Student: The nanobody covers a surface of strands, loops and parts of helices on phosphoribosylglycinamide formyltransferase 1 from Chloroflexota.

The target sequence is: MTLELGWLTAGRGPGSRGMFEGVLAAIDDGSLDARISFVFMHRERGEGEASDAFMDLASSRGIPVESLSSSRFREEHGGDFATHRAEYDARVLERLRPHAADLCVLAGYLLIMSPALTHAYRFVNLHPALPDGPVGLWQEVIWELIEAGARESGATVLLVTDELDKGPRIAYARFPIVGPPFDALRARGDALRAQGEAQPLFAAVREAGLRREPLLLTETLKALARGGVAVRDERVVDASGAPIEPRDLTAAVEAALG

The starting nanobody is: QVQLQESGGGLVQPGSSLRLSCAASGFTFSDYDMAWVRQAPGKGPEWVSSIQRNEIFIWYATSVKGRFSISRDNPSKTLYLQMNSLRPEDSAVYYCARYPPNQGPTEIDYRGQGTQVTVSS

Folding the sequences together gives this model.
């Protein structure tokens, strides 16, 4: 039975693009028995070149694209998106209802979801940290790891619930942030948060994650489609329904890197 | 025509088990998420459990977690509810229900006529 996927994004960065392309490639080569039924964008055409290109890619594949600008919605509400989040999410829900989905992938979706969405659909998100790693935006995660002198990072696919980044961890992959090129970059001097995303150690950690995140997402979707891992309420289970730890997909991800 | 027919209800003592079945016809059963809903006398409908068409996601109401187990057999077009450790408050008419094919457990579009479960000493 083909897994029907919804895809929600801003389509803004190379990470979100890479995840979408990686899943499409796995569908095309038959290794993932799935179909992307629709794309929802919280950006509309004309709001950014990368987002426009993402819409064009989806359309070129015959994938329906729904959109509702969060920026315009924020402006229409005096810049106060958070107070009106439930109204925005209700409009999103209406755009999703016509489309089939067994689950929805958040991949570069930049908004906090209200219960109206999280109770209506099954959303999975990729978080750029290990299962027990830092929470928050990917920039904050990387800075916390650097400041802590961490020796590894990772990525995790999790079920979205009412609590931000607190849902069940489904699968993860690890990667080192010591050794080449990291040790040499640390030796150049202290990485400081004020240096921003262009700081060389930060950029290297981000690049290592960006290479692996699409592969982790694809391998996680394969595991779900094959029935080897499932979700019961807020617990990850095996095919027999027995609770399990999050699936360690590090070996599969590293093999796919080649 | 969509048809859902429940069976397996009855009168049992507290602590007993029952297995409910729901035979589905008139639609492609394997394309649809399914649920059990119950209604006690004088009360509104209460959602009990849902199961996705591919069984990736299963949910239970807090009142039945650990005691009830939903399952499905797509080849035989049958939905099941295994009810263990039954309590008097589980007494209700139990309905097999179908969701629309395009989203999770937000609104059912069909339900059967129900089967009565009565738990009393």
């Amino acid at each position: 039975m083909t897994l029907e996927l919804g895809w929600l994004t801003a389509g803004r960065g190379p990470g979100s693009r890479g995840m979408f392309e990686g899943v499409l490639a796995a569908i095309d080569d038959g290794s993932l028995d799935a179909r992307i039924s629709f794309v929802f964008m919280h950006r509309e055409r004309g709001e950014g070149e990368a987002s426009d290109a993402f819409m064009d890619l989806a359309s070129s594949r015959g994938i329906p694209v729904e959109s509702l600008s969060s920026s315009r919605f924020r402006e229409e509400h005096g810049g106060d998106f958070a107070t009106h989040r439930a109204e925005y999410d209700a409009r999103v829900l209406e755009r999703l209802r016509p489309h089939a989905a067994d689950l929805c992938v958040l991949a570069g979706y930049l908004l906090i979801m209200s219960p109206a969405l999280t109770h209506a659909y099954r959303f999975v998100n990729l978080h750029p940290a290990l299962p027990d790693g830092p929470v928050g935006l990917w920039q904050e995660v990387i800075w916390e790891l650097i400041e802590a002198g961490a020796r590894e990072s990772g990525a995790t696919v999790l079920l979205v619930t009412d609590e931000l980044d607190k849902g069940p961890r489904i699968a993860y992959a690890r990667f080192p942030i010591v050794g080449p090129p990291f040790d040499a970059l640390r030796a150049r001097g202290d990485a400081l948060r004020a240096q921003g995303e262009a700081q060389p150690l930060f950029a290297a950690v981000r690049e290592a994650g960006l290479r692996r995140e699409p592969l982790l997402l694809t391998e996680t979707l394969k595991a779900l489609a094959r029935g080897g891992v499932a979700v019961r309420d807020e617990r990850v289970v095996d095919a027999s329904g027995a609770p399990i730890e999050p699936r360690d997909l590090t070996a599969a991800v590293e093999a796919a890197l080649g | 025509q969509v048809q859902l027919q429940e069976s397996g209800g009855g009168l049992v003592q507290p602590g007993s088990s029952l297995r409910l079945s729901c035979a589905a016809s008139g639609f492609t059963f394997s394309d649809y998420d399914m649920a059990w809903v119950r209604q006690a006398p004088g009360k509104g409908p209460e959602w009990v459990s849902s199961i996705q068409r591919n069984e990736i996601f299963i949910w239970y109401a807090t009142s039945v977690k650990g005691r009830f187990s939903i399952s499905r057999d797509n080849p035989s077009k049958t939905l099941y509810l295994q009810m263990n450790s039954l309590r008097p408050e589980d007494s209700a008419v139990y309905y097999c229900a179908r969701y629309p094919p395009n989203q999770g457990p937000t609104e059912i579009d069909y339900r059967g006529q129900g089967t009565q479960v009565t738990v009393s000493s």

How do they meet?

Tutor: Every structure and binding verdict here comes from computation, not experiment. Numbering is sequential along each chain, with no antibody scheme.

The binder's CDR2 lies along a target strand, with I56 and I58 making backbone hydrogen bonds to target V231, and I58 also to D233. Binder F57 rests against target L103, R122, L159 and V231. Binder R53 forms a salt bridge with target D102 and reaches M1 and T2, while CDR3 meets target R97 and A120. Each variant is built on, and compared with, the best design so far, called the working design.

Student: What happens with the binder replacements I58Q and P105D?

Tutor: Predicted affinity is lower. Glutamine keeps the backbone bonds of binder I58 but loses its packing against target R232, and binder E55 and I56 lose their hydrogen bonds to that arginine. In CDR3, P105 only grazes target A120, and aspartate finds no lasting partner. Isoleucine may suit the hydrocarbon stem of R232 better, though either replacement could be responsible.

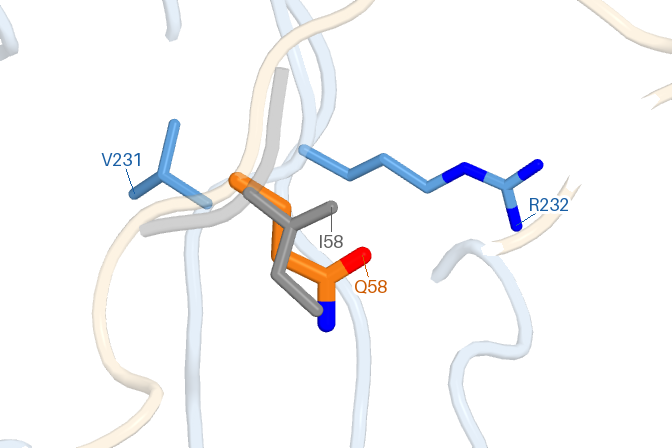
Binder replacement I58Q beside target V231 and R232, with the old side chain gray, the new one orange and target residues blue. Throughout, dashed lines are the polar contacts of just the one model drawn; only those that persist from model to model count as bonds in the text.

Student: And F57E with I58K?

Tutor: This variant is expected to be a far weaker binder. It cannot be placed reliably on the target, so its contacts are unknown. Charges replace the ring lying on target L103, L159 and V231 and the isoleucine beside target R232. Burying glutamate among nonpolar groups is probably costly, and lysine may repel the arginine.

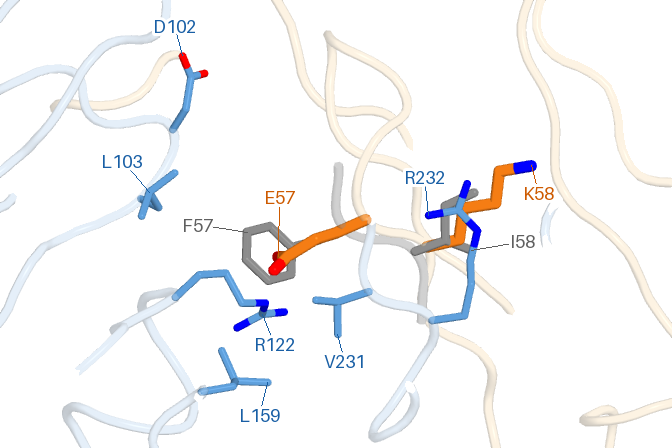
F57E and I58K, overlaid on the earlier design's pose, with target L103, R122, L159, V231 and R232.

Student: What about Q52N and P101S?

Tutor: The pair is predicted to be strongly deleterious, leaving no dependable binding geometry. In the working design, CDR2 residue Q52 hydrogen-bonds to the backbone of target D102, while CDR3 residue P101 just brushes target A100. Asparagine, a carbon shorter than glutamine, may not reach, and losing proline may loosen CDR3.

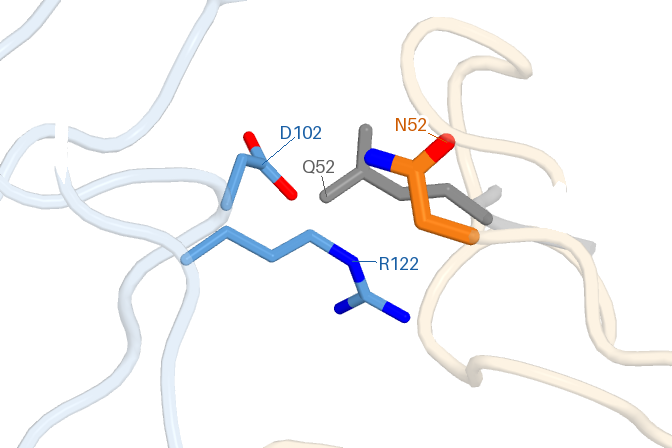
Q52N near target D102 and R122.

Student: How does I56W fare?

Tutor: It is predicted to weaken binding greatly. Binder I56 fits against target L224 while its backbone bonds to target V231 and R232. With tryptophan, no trustworthy arrangement emerges. The likely reason is that the large indole cannot fit without pushing the paired backbones apart.

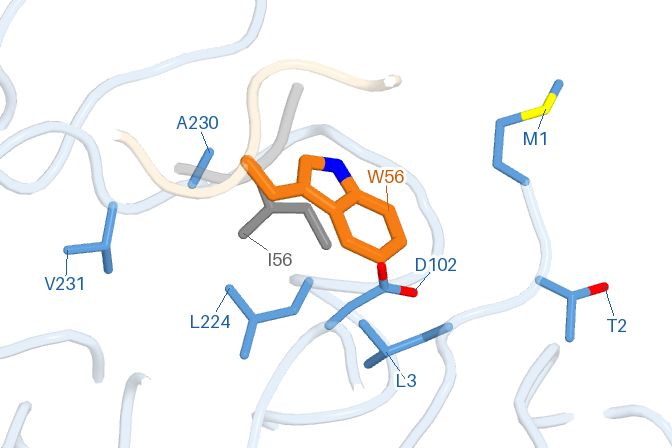
I56W among target L3, D102, L224, A230 and V231.

Student: What do D33N and G104P do?

Tutor: The modelled interface improves, and both enter the working design. In CDR3, G104 only skims target A120 and Y121, whereas proline settles against A120. Binder N102 gains contact with target H99, and binder Y60 with target D233, although binder Q52 loses its packing against target D102. Position 33, in CDR1, has no persistent target contact before or after, so any effect there is presumably indirect. Neither replacement can take sole credit.

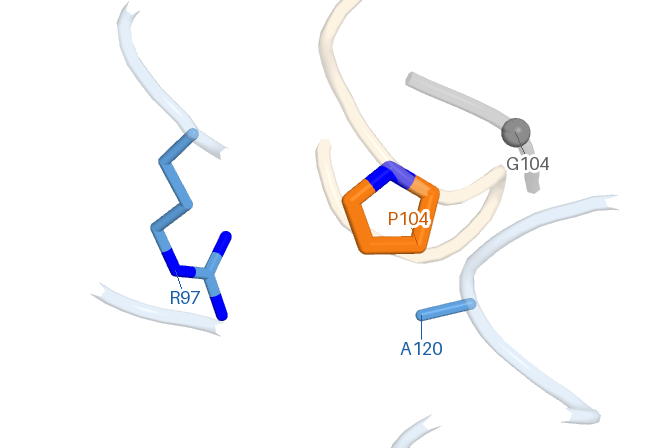
G104P with target R97 and A120.

Student: What follows from S30Y and F57M?

Tutor: The variant is expected to be a weaker binder. Tyrosine in CDR1 leans on target M1, which serine hardly reaches. Methionine at binder position 57 keeps target R122, L159 and V231 but loses L103, and binder N102 lets go of target R97 and H99. A flexible chain may fill the patch less well than a flat ring.

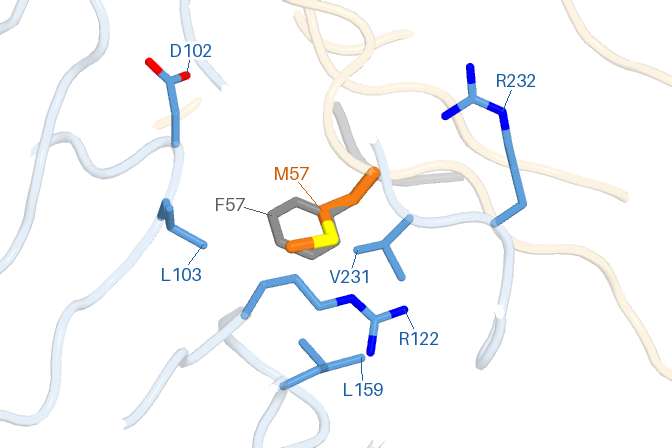
F57M beside target L103, R122, L159 and V231.

Student: And E55S together with N102G?

Tutor: They are predicted to be neutral, so the working design stays. Binder position 55 bonds to target R232 through its backbone, which serine does equally well. Binder N102 hydrogen-bonds with target R97 and Y121 and lies against H99 and A100, whereas glycine makes only glancing contacts. The contacts do not explain why that loss costs so little.

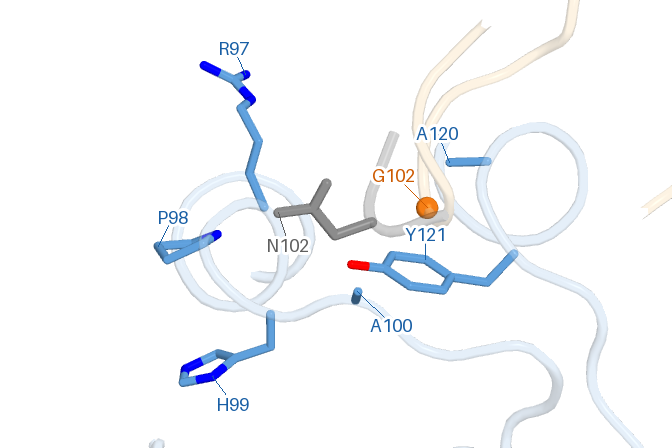
N102G near target R97, H99, A100 and Y121.

Student: What is the outcome for R53Y and I58M?

Tutor: Predicted affinity is far lower, and the variant's placement is too uncertain to describe. Tyrosine cannot reproduce the salt bridge from binder R53 to target D102, and the contacts with target M1 and T2 may suffer too. Methionine removes the branched, strand-favoring isoleucine beside target R232. Either loss could matter.

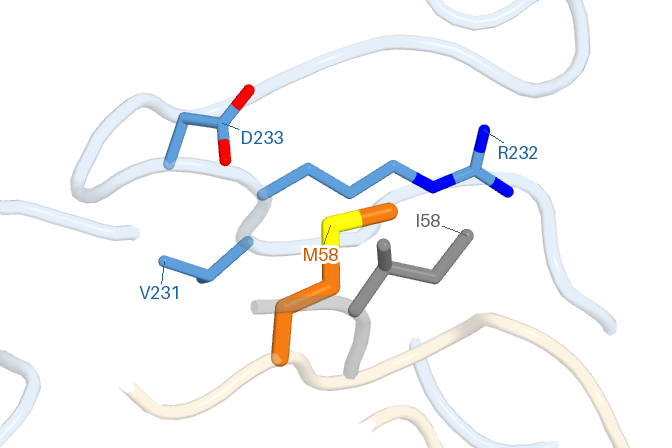
I58M alongside target V231, R232 and D233.

Student: How about N54I and W59Y?

Tutor: The modelled interface is about as good as before, and neither is kept. In CDR2, isoleucine turns the faint contacts of N54 with target M1, L3 and D102 into closer packing. Tyrosine, like tryptophan, lies against target R122 and D233, adding a hydrogen bond to R122 and contact with E234. However, binder E55 and I56 lose their bonds to target R232, so gains and losses may cancel.

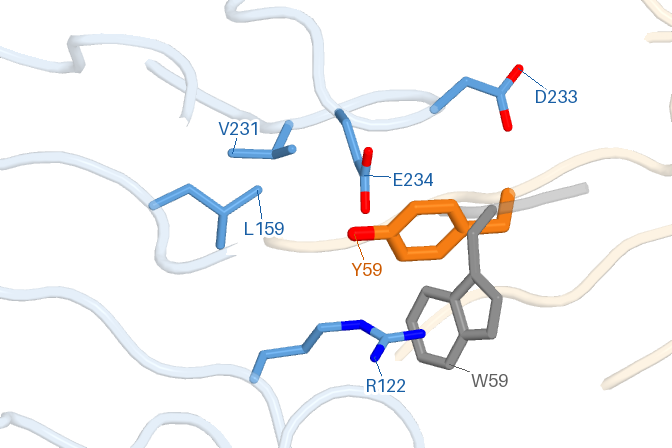
W59Y with target R122, D233 and E234.

Student: What if E55S is paired with P104G?

Tutor: Predicted affinity is essentially unchanged, and the working design retains E55 and P104. Serine again preserves the backbone bond to target R232. Glycine gives up most of the contact with target A120, while binder Q52 regains its packing against target D102. Proline therefore looks dispensable here, a caution against crediting it alone for the earlier gain.

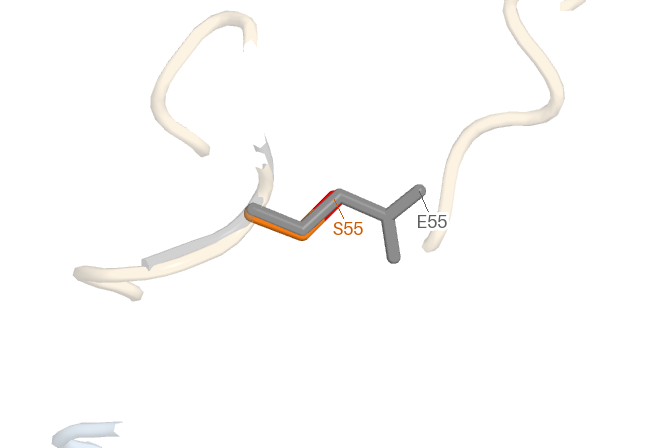
E55S, with no target residue near enough to be drawn.

Student: What does Q103R do?

Tutor: It is predicted to strengthen binding and joins the working design. Binder Q103 hydrogen-bonds to target R97, while the new arginine lies against R97, bringing like charges close. Arginines can stack their flat guanidinium groups, and a nearby acidic residue can offset the repulsion. That may apply here, but the contacts alone do not settle it.

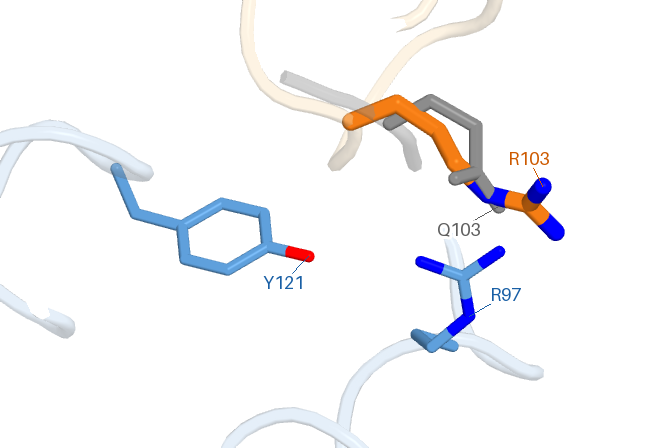
Q103R near target R97 and Y121.

Student: And Q52R with E55W?

Tutor: The modelled interface deteriorates sharply. Arginine abandons the bond from binder Q52 to the backbone of target D102 and sits against target R122. Tryptophan bonds to the backbone of target L224 and touches A225 and G227, but the bond to target R232 disappears, as does the one from binder R53 to target T2. These larger side chains may displace CDR2 in making their new contacts.

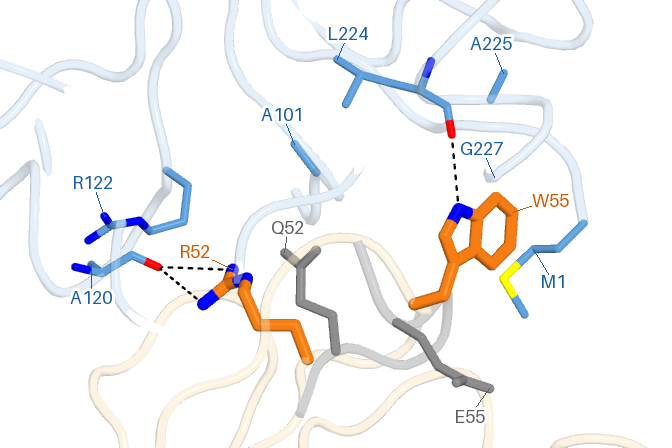
E55W and Q52R with target R122, L224, A225 and G227.

Student: What comes of N54R?

Tutor: It is predicted to be deleterious. Where asparagine makes only light contact, arginine presses against target M1, L3 and D102 and bonds to the backbones of M1 and A225. Yet binder R53 loses its bond to target T2, and binder I56 loses target L224 and R232. Since the variant with isoleucine here spares the T2 and L224 contacts, the longer arginine probably crowds its neighbors.

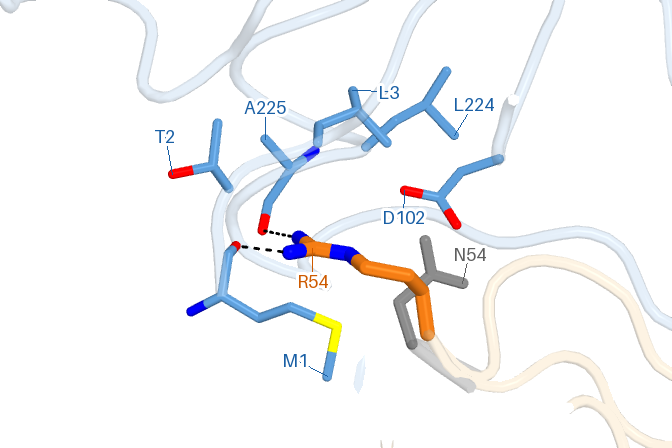
N54R among target M1, T2, L3, D102, L224 and A225.

Student: How do I56L and F57I fare?

Tutor: This variant is expected to be a much weaker binder. Leucine keeps the contacts of binder I56. Isoleucine at position 57 retains only target R122, losing L103, L159 and V231, and binder W59 parts from target D233. That points to the missing ring as the probable cause, although the leucine is not tested alone.

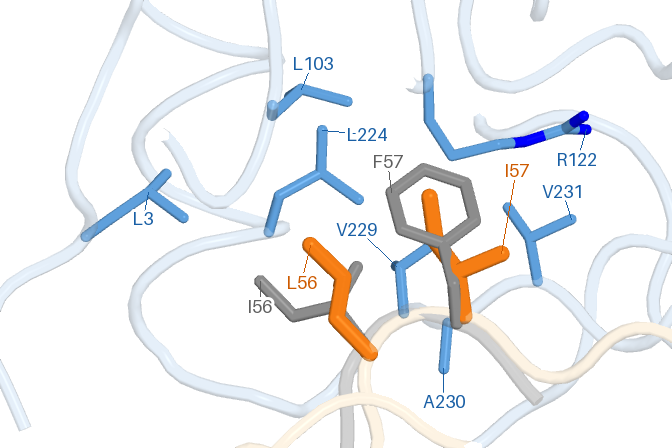
I56L and F57I beside target L103, R122, L224 and V231.

Student: What about S30M?

Tutor: It is predicted to be neutral and is not carried forward. Methionine rests on target M1, which serine scarcely meets, while binder N102 loses its packing against target Y121. Chain ends are often mobile, so extra contact with M1 may be worth little.

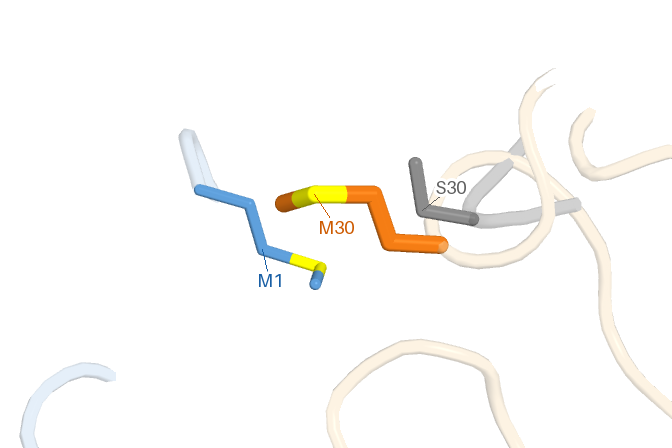
S30M next to target M1.

Student: And P101L with I108F?

Tutor: The pair is predicted to be beneficial, and both are kept. Binder P101 has no stable target contact in the working design, whereas leucine lies against target A100 and A101, with binder N102 giving up A100. Covering those small nonpolar side chains plausibly helps. Binder position 108 stays off the target before and after, but could influence the shape of CDR3, so the credit remains with the pair.

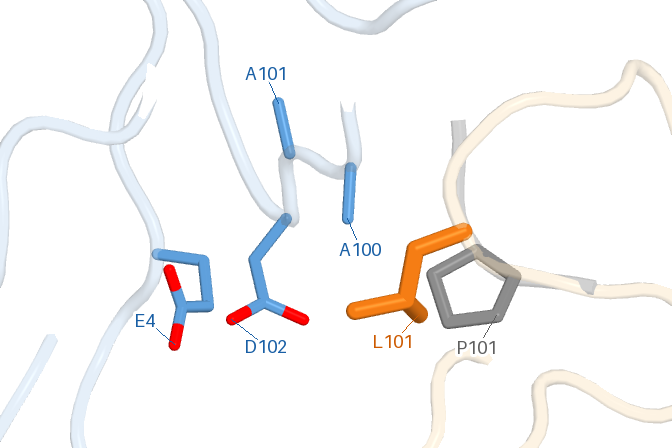
P101L near target E4, A100, A101 and D102.

Student: Which design is best overall?

Tutor: The one carrying D33N, P101L, Q103R, P104 from G104P, and I108F. Its predicted affinity is far higher than that of the starting design, and its interface is modelled with confidence.

Its sequence is: QVQLQESGGGLVQPGSSLRLSCAASGFTFSDYNMAWVRQAPGKGPEWVSSIQRNEIFIWYATSVKGRFSISRDNPSKTLYLQMNSLRPEDSAVYYCARYPLNRPPTEFDYRGQGTQVTVSS

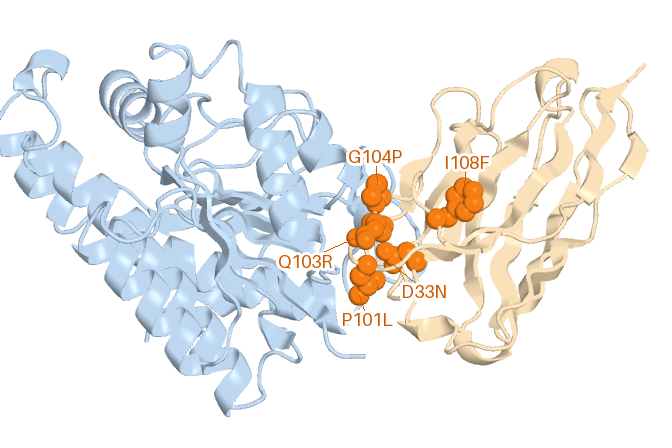
The whole final complex, with the target pale blue, the binder pale orange and side chains that differ from the start as orange spheres.

Student: So what does this target want from a binder?

Tutor: The predictions favor a CDR2 whose backbone pairs with target V231 and D233. They favor binder F57 as an aromatic cover for target L103, R122, L159 and V231, flanked by compact nonpolar side chains, I56 against target L224 and I58 against target R232. At target D102, they favor binder Q52 for the backbone hydrogen bond and positively charged R53 for the salt bridge. Several of these preferences rest on paired replacements.

CDR3 offers more room for change. The best model places nonpolar binder L101 over target A100 and A101 and binder P104 on target A120. Binder N102 and R103 hydrogen-bond to the backbone of target R97, while binder E107 forms a salt bridge with it.

The predictions disfavor tryptophan at binder position 56, loss of the ring at 57, polar or charged side chains at 57 and 58, and long or bulky replacements around 52 to 55 that gain contacts at the expense of those CDR2 already makes.